Designing a minibinder against a hydrogenase maturation protease

How can a small helical protein fit a surface that mixes oily side chains, charged groups and exposed backbone? This site on a hydrogenase maturation protease from unclassified Actinomycetota has all three. Covering a nonpolar group is generally favorable, whereas a polar group taken out of water needs a new partner.

Target sequence: MRYLIGIGNYYGRDDSVGLRIAEHIGEAGLDRDFRAVDLGGNLLDLVHYLDAESEAVLIVDSARMGLAPSEFAFFTPEQVATRKQLAGLSTHEGDLMKVLEFAASLRDTLPPITILGIEPAELADEPGLSPQLEARFAEYVAAAVGFLTR

Starting binder, 74 residues: MTKEQRRKVDYLLMQRVEKENLPKVLKELEKYKEAKAKGEGVDEAYERLWKAYLRYREEIKKLYEELKKEVLAQ

A model of the two together, with the target as the first chain:
Amino acid sequence: MRYLIGIGNYYGRDDSVGLRIAEHIGEAGLDRDFRAVDLGGNLLDLVHYLDAESEAVLIVDSARMGLAPSEFAFFTPEQVATRKQLAGLSTHEGDLMKVLEFAASLRDTLPPITILGIEPAELADEPGLSPQLEARFAEYVAAAVGFLTR
Amino acid sequence: MTKEQRRKVDYLLMQRVEKENLPKVLKELEKYKEAKAKGEGVDEAYERLWKAYLRYREEIKKLYEELKKEVLAQ
Repeated sequence: MRYLIGIGNYYGRDDSVGLRIAEHIGEAGLDRDFRAVDLGGNLLDLVHYLDAESEAVLIVDSARMGLAPSEFAFFTPEQVATRKQLAGLSTHEGDLMKVLEFAASLRDTLPPITILGIEPAELADEPGLSPQLEARFAEYVAAAVGFLTR
Repeated sequence: MTKEQRRKVDYLLMQRVEKENLPKVLKELEKYKEAKAKGEGVDEAYERLWKAYLRYREEIKKLYEELKKEVLAQ
């Protein structure tokens, strides 16, 4: 099974983009050949999807990558460690990397993990996406679905 | 629950988990990494890490139900 895992914060403005992408994909029935998971508030639950039987895992989150706001990129956990780009990821980027380390301590083998990072335009204690991310939301969905169905 | 109620429960859970529950497991992970680096007490550190994870899972199940009740009562 392939998984799309949305993480983030529903009340953190653009920090909700990963959760909203996963929620939308599931509601629209776009996860035909993979499973979309809105991880909600339980980041450590990610371990359930990092089973050796998983074929691929795409984690979707807001990330400060040095791109223009609303831009996105695909990268691996190894690329994060090598680039030292942990500053500016969402409030949970440090915890995500530690959860991946925890999963590695429990498993002999992890599935291939990719991160779809989306550069935030606005981070605030507010629900909903900024207009800038909202305008490109369909593009993010298509990029995530396309990655898992290729 | 409605979609907005689910999002609220998830948000409240996230706040509690990040502040209280997740750090307990990550603390044991750091001790396990230290034990591995030293080659001392590795099995004991792993067992403590695993038990902290199991406790985390039970605590989150309970907390989720409590928050769900609280949100539905609003």

Every structure and binding effect described here is predicted by computation, and none is measured. Each step makes one or more replacements in the parent, meaning the best binder so far.

1. Q: Binder Leu13 rests against target Gly41, and binder Glu30 lies near the like-charged target Glu101. What would you expect of p.Leu13Ser + p.Glu30Asp? A: Expect weaker binding, so the parent stays. Ser13 hydrogen-bonds to target Asn42, while Asp30 has no lasting contact. Among other shifts, binder Tyr56 loses its own hydrogen bond to that asparagine. Serine may be a poor trade for leucine's cover over the loop, but the two replacements cannot be judged separately.

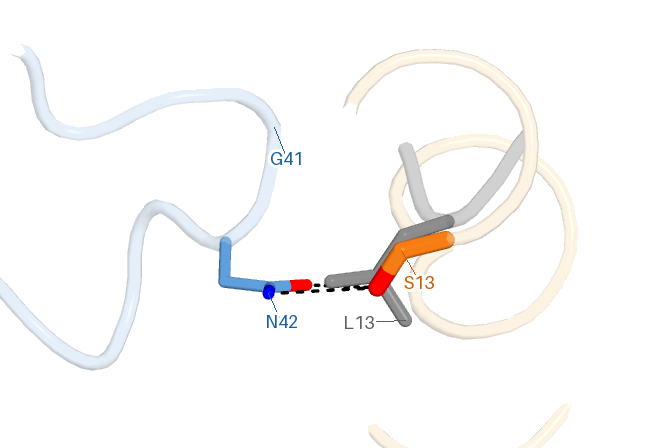
The p.Leu13Ser replacement beside target Gly41 and Asn42, with the old side chain gray, the new one orange and target residues blue. Dashes in these pictures mark polar contacts in a single prediction; the text follows the consensus of the predictions, so the two can differ.

2. Q: Binder Asp10, in the first helix, touches target Tyr10 and Gly40 and sits near target Asp38. What would you expect p.Asp10Ser to do to binding, if anything? A: It is predicted to strengthen it, and this variant becomes the parent. Ser10 still lies against target Tyr10. The likely benefit is relief of the repulsion between neighboring carboxylates, since serine remains small and polar but carries no charge.

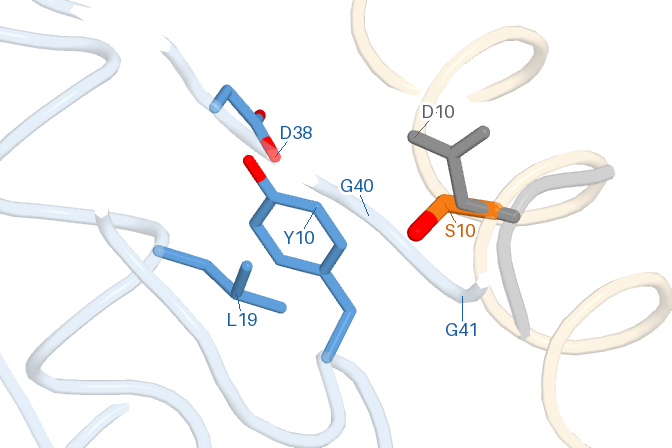
The p.Asp10Ser replacement among target Tyr10, Leu19, Asp38, Gly40 and Gly41.

3. Q: Binder Leu26, farther along the first helix, leans on target Lys98. For predicted binding, is p.Leu26Phe an upgrade or a downgrade? A: A predicted upgrade, and it is carried forward. Phe26 keeps the lysine contact and also reaches target Asp95 and Val99. The broader ring probably covers more of this target helix, including the nonpolar valine and the hydrocarbon stem of the lysine.

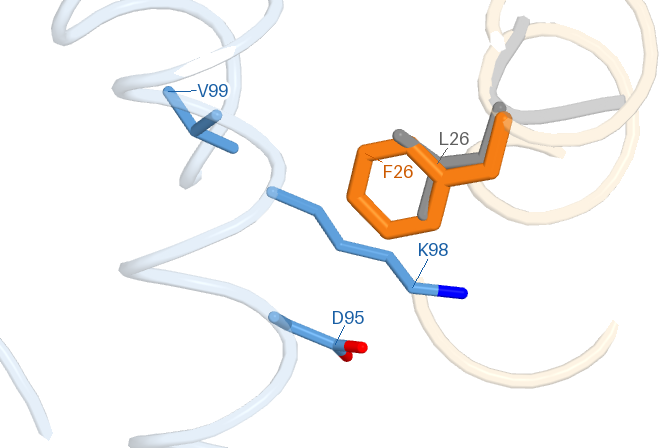
The p.Leu26Phe replacement with target Asp95, Lys98 and Val99.

4. Q: Binder Tyr46, in the second helix, sits against target Leu106. Is p.Tyr46Phe predicted to bind worse? A: No, about equally in the model, and the parent keeps tyrosine. Phe46 meets the same leucine, which suggests that the ring makes the useful contact and the hydroxyl adds little.

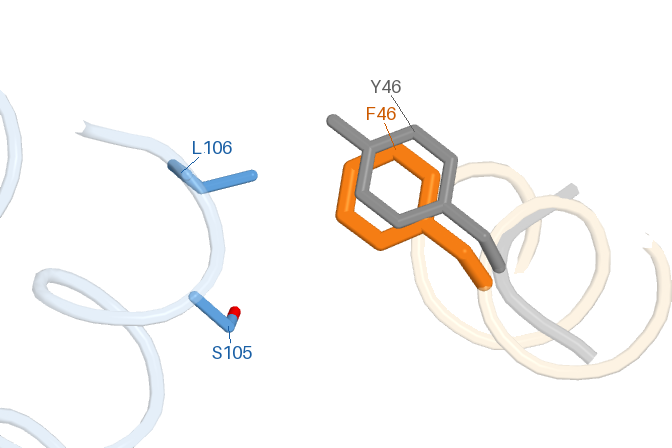
The p.Tyr46Phe replacement near target Ser105 and Leu106.

5. Q: Consider p.Lys38Arg + p.Tyr56Ala. Binder Lys38 has no regular partner on the target, while binder Tyr56 lies against target Leu44 and Asn42 and hydrogen-bonds to the latter. Does the pair raise, lower or preserve predicted binding? A: It raises predicted binding, and both replacements enter the parent. Arg38 finds no partner either, and Ala56 only grazes target Leu44. Elsewhere, binder Leu22, Leu29 and Tyr53 gain contacts with target Leu43, Glu101 and Val47, respectively, though binder Val25 leaves target Leu44. Removing the bulky ring may let the helices settle more favorably, even at the cost of a hydrogen bond, but neither replacement is tested alone.

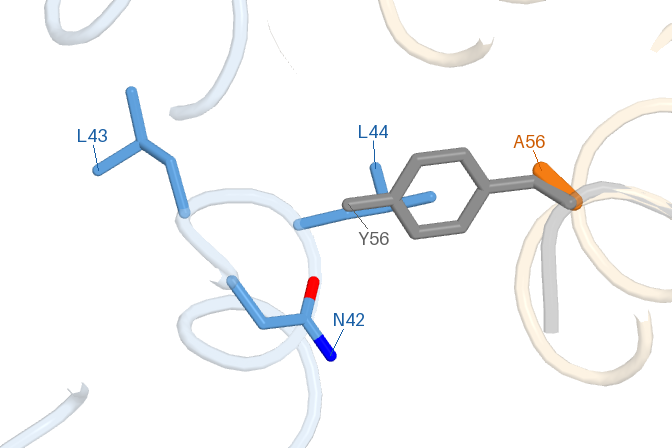
The p.Tyr56Ala replacement beside target Asn42, Leu43 and Leu44.

6. Q: Binder Leu22 nestles against target Leu43, Leu44 and Asp95. Does p.Leu22Phe undermine what the parent already does well? A: No, its predicted binding keeps pace, and the parent is unchanged. Phe22 touches the same residues. Nearby, binder Val25 regains target Leu44, while binder Phe26 loses target Asp95. These and other shifts may cancel, leaving no net return on the larger side chain.

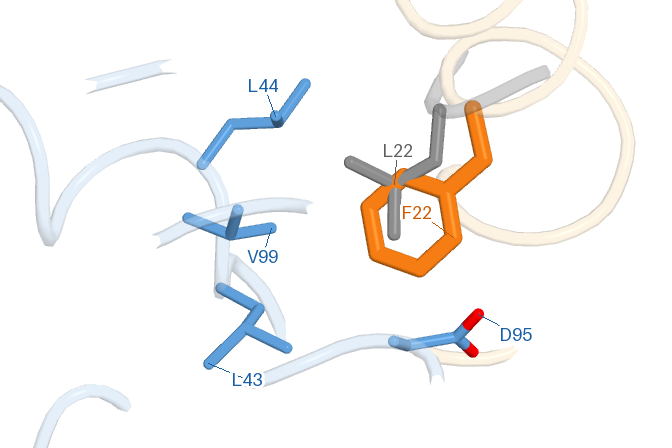
The p.Leu22Phe replacement with target Leu43, Leu44, Asp95 and Val99.

7. Q: Binder Lys3 touches target Glu23 and forms a salt bridge with target Glu27, while binder Glu4 just brushes target Tyr11. What would you expect of p.Lys3Asn + p.Glu4Tyr? A: Expect roughly unchanged binding, so neither is kept. Asn3 hydrogen-bonds to target Glu27, and Tyr4 makes only glancing contact with target Tyr11. Binder Lys8 loses that tyrosine, while binder Arg6 picks up target Tyr10 and Glu23. The new contacts plausibly make up for the lost ones.

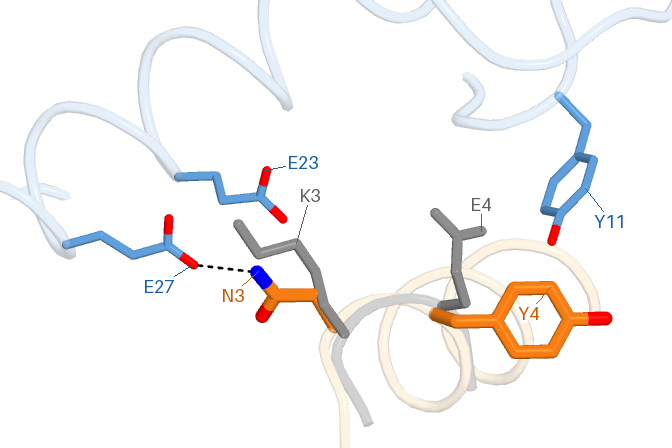
The p.Lys3Asn + p.Glu4Tyr replacements near target Tyr11, Glu23 and Glu27.

8. Q: Binder Lys33 lies against target Glu101 in a salt bridge, and binder Arg57, in the second helix, has no consistent target contact. What would you expect p.Lys33Arg + p.Arg57Met to do to binding? A: The pair is predicted to strengthen it, and both are carried forward. Arg33 preserves the salt bridge, and Met57 now reaches target Leu44 and Asp45. Binder Val25 also returns to target Leu44, although binder Arg6 loses its salt bridges. Flexible, nonpolar methionine may help enclose the leucine, but this step cannot divide the credit between the replacements.

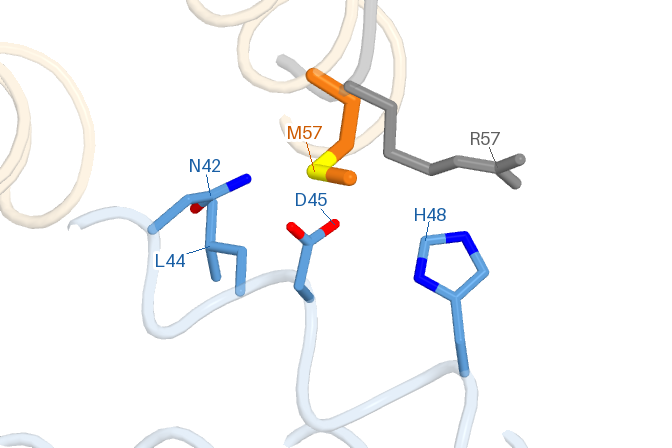
The p.Arg57Met replacement among target Asn42, Leu44, Asp45 and His48.

9. Q: Binder Lys3 still touches target Glu23 and pairs with target Glu27, while binder Tyr64 has no stable hold on the target. For predicted binding, is p.Lys3Arg + p.Tyr64Arg an upgrade or a downgrade? A: Neither; the prediction is a sideways move, and the parent stays. Arg3 repeats the lysine's contacts, Arg64 forms a salt bridge with target Asp45, and binder Arg6 pairs with target Glu23 and Asp38. These added ion pairs may only just repay the cost of drawing their charges away from water.

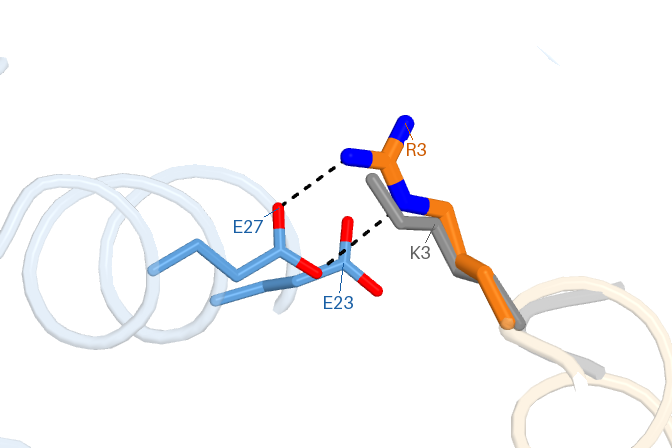
The p.Lys3Arg replacement beside target Glu23 and Glu27.

10. Q: Now take p.Lys3Arg alone, where the binder's lysine meets target Glu23 and Glu27. Is this variant predicted to bind worse? A: No, computed binding is about equal, and lysine remains. Arg3 holds the same partners, and binder Arg6 adds a salt bridge to target Glu27. Together with the asparagine in step 7, this suggests a position that accepts several polar side chains.

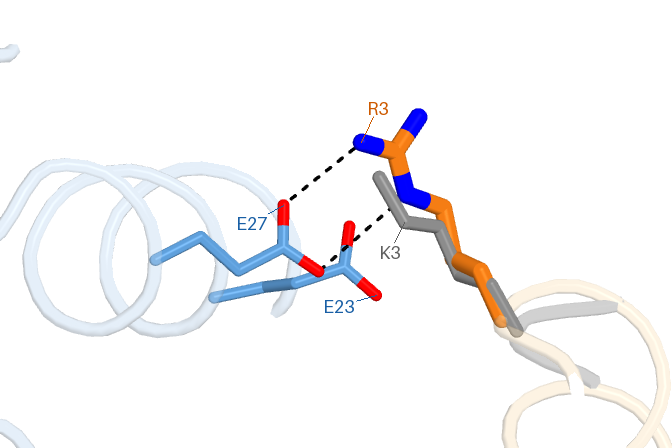
The lone p.Lys3Arg replacement with target Glu23 and Glu27.

11. Q: Consider p.Met14His + p.Glu65Ala. Binder Met14 lies against the target loop residues Asn9 and Gly41, while binder Glu65 makes no persistent contact. Does the pair raise, lower or preserve predicted binding? A: It preserves predicted binding, and the parent stands. His14 meets the same loop residues, and Ala65 remains unengaged. Binder Tyr11 slips off target Asn9, while binder Arg6 gains salt bridges. Histidine seems able to stand in for methionine on this fairly polar surface.

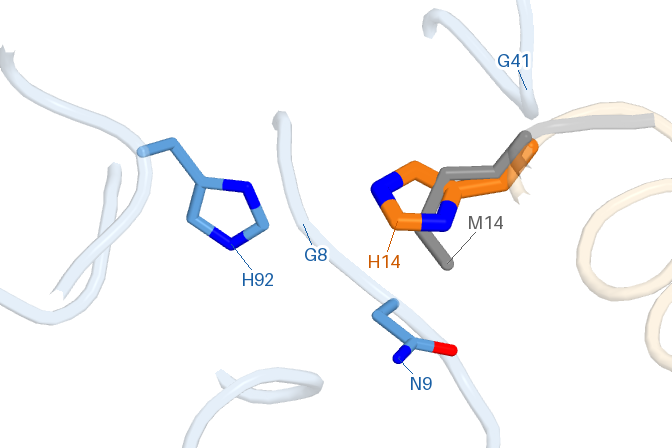
The p.Met14His replacement among target Gly8, Asn9, Gly41 and His92.

12. Q: With binder Met14 resting on target Asn9 and Gly41, does p.Met14His by itself undermine the parent? A: No, modelled binding keeps pace, and methionine stays. His14 again touches both residues, and binder Arg6 pairs with target Glu23. The previous result is therefore unlikely to conceal large opposing effects from its two replacements.

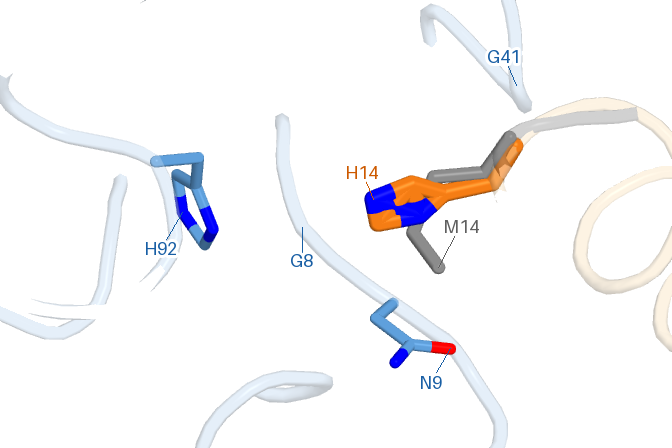
The lone p.Met14His replacement with target Gly8, Asn9, Gly41 and His92.

13. Q: Binder Lys8 lies along target Tyr11, and binder Leu22 now contacts target Leu44 and Asp95. What would you expect of p.Lys8Glu + p.Leu22Phe? A: Expect weaker binding, and both are dropped. Glu8 scarcely reaches the tyrosine. Phe22 adds target Leu43, but binder Phe26 loses target Asp95 and binder Leu29 loses target Lys98. Because Phe22 is neutral in step 6, suspicion falls on glutamate, whose shorter, negative side chain may suit an aromatic ring less well than lysine does. The parent has changed since that step, however, so Phe22 could share the blame.

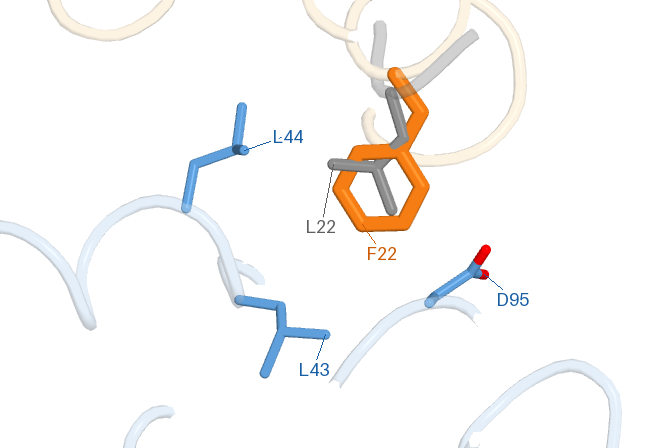
The p.Leu22Phe replacement beside target Leu43, Leu44 and Asp95.

14. Q: Binder Val17, midway along the first helix, lightly brushes target Gly41 and Asn42. What would you expect p.Val17Ile to do to binding, if anything? A: It is predicted to weaken it, so valine remains. Ile17 makes fuller contact with target Asn42, and binder Ser10 gains a hydrogen bond to the backbone of target Gly41, but binder Leu13 comes away from that glycine. The extra carbon may crowd the loop and disturb its neighbor's fit, though the contacts alone do not settle the cause.

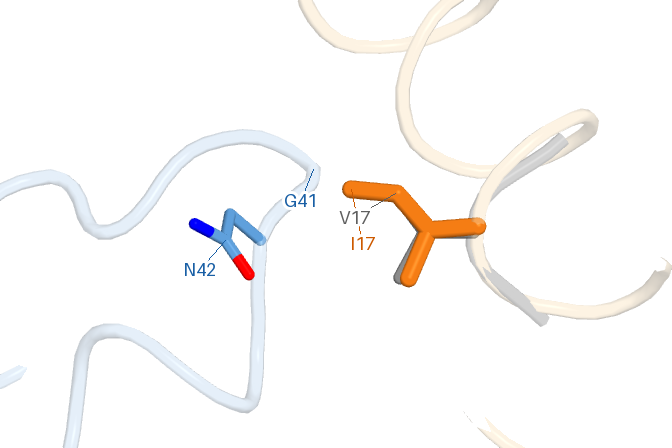
The p.Val17Ile replacement next to target Gly41 and Asn42.

15. Q: Binder Met14 meets target Asn9 and Gly41, and binder Ile60, in the second helix, touches target Asn42. For predicted binding, is p.Met14His + p.Ile60Ala an upgrade or a downgrade? A: Neither; it is a sideways move in the model, and the parent is retained. His14 and Ala60 keep their predecessors' partners. Binder Val17 and Met57 gain contact with target Asn42 and His48, respectively, while binder Tyr11 loses target Asn9. Closer neighbors may compensate for the smaller side chain.

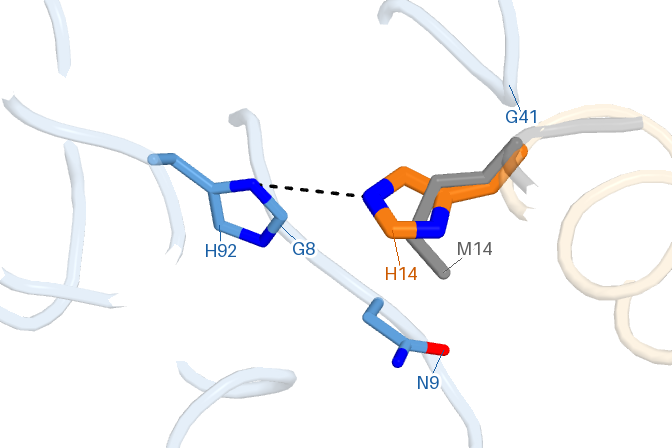
The p.Met14His replacement near target Gly8, Asn9, Gly41 and His92.

16. Q: Binder Ile60 sits against target Asn42. Is p.Ile60Ala alone predicted to bind worse? A: No, about equally by the prediction, and isoleucine stays. Ala60 still reaches the asparagine, and the same gains at binder Val17 and Met57 appear without the histidine. They seem to follow from trimming position 60, where bulk is apparently dispensable.

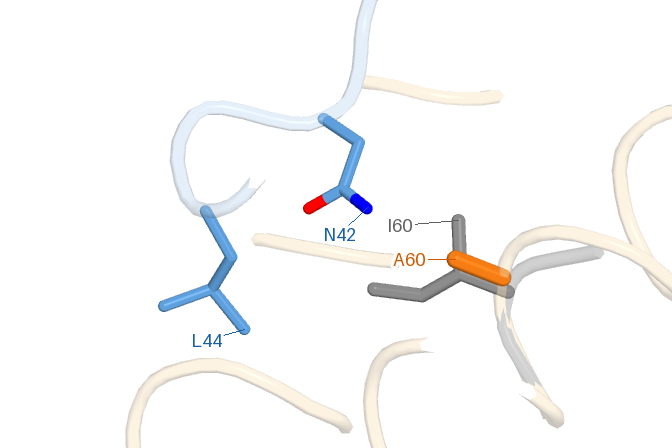
The p.Ile60Ala replacement with target Asn42 and Leu44.

The best design overall is the parent produced in step 8, carrying p.Asp10Ser + p.Leu26Phe + p.Lys33Arg + p.Lys38Arg + p.Tyr56Ala + p.Arg57Met. It is predicted to bind far better than the starting design, and its interface is modelled with confidence.

Final sequence: MTKEQRRKVSYLLMQRVEKENLPKVFKELEKYREAKARGEGVDEAYERLWKAYLRAMEEIKKLYEELKKEVLAQ

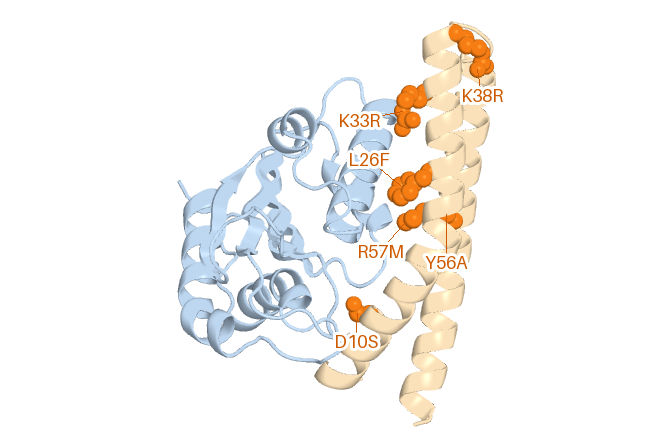
The whole final complex, with the target pale blue, the binder pale orange and side chains that differ from the start as orange spheres.

What does this target want from a binder? The predictions favor a broad nonpolar face over its helices. Binder Leu22, Val25, Tyr53 and Met57 surround target Leu44; binder Leu29, Leu49 and Tyr53 cover target Phe102; and binder Tyr46 and Trp50 meet target Leu106. Phenylalanine is favored over leucine at binder position 26, where it reaches target Val99. A small residue at binder position 56 and methionine at 57 also look favorable, although each arrives with a companion replacement. A positive side chain at binder position 33 pairs with target Glu101.

Along the target's loops, the predictions favor a small, neutral residue at binder position 10, avoiding a negative charge near target Asp38. They favor valine over isoleucine at binder position 17 and, less certainly, keeping binder Lys8 and Leu13 rather than making the first acidic or the second small and polar. Binder positions 3, 14, 46 and 60 tolerate the alternatives tried. Extra salt bridges at the rim and a larger ring at binder position 22 bring no predicted gain, so each new contact is best judged together with what happens to its neighbors.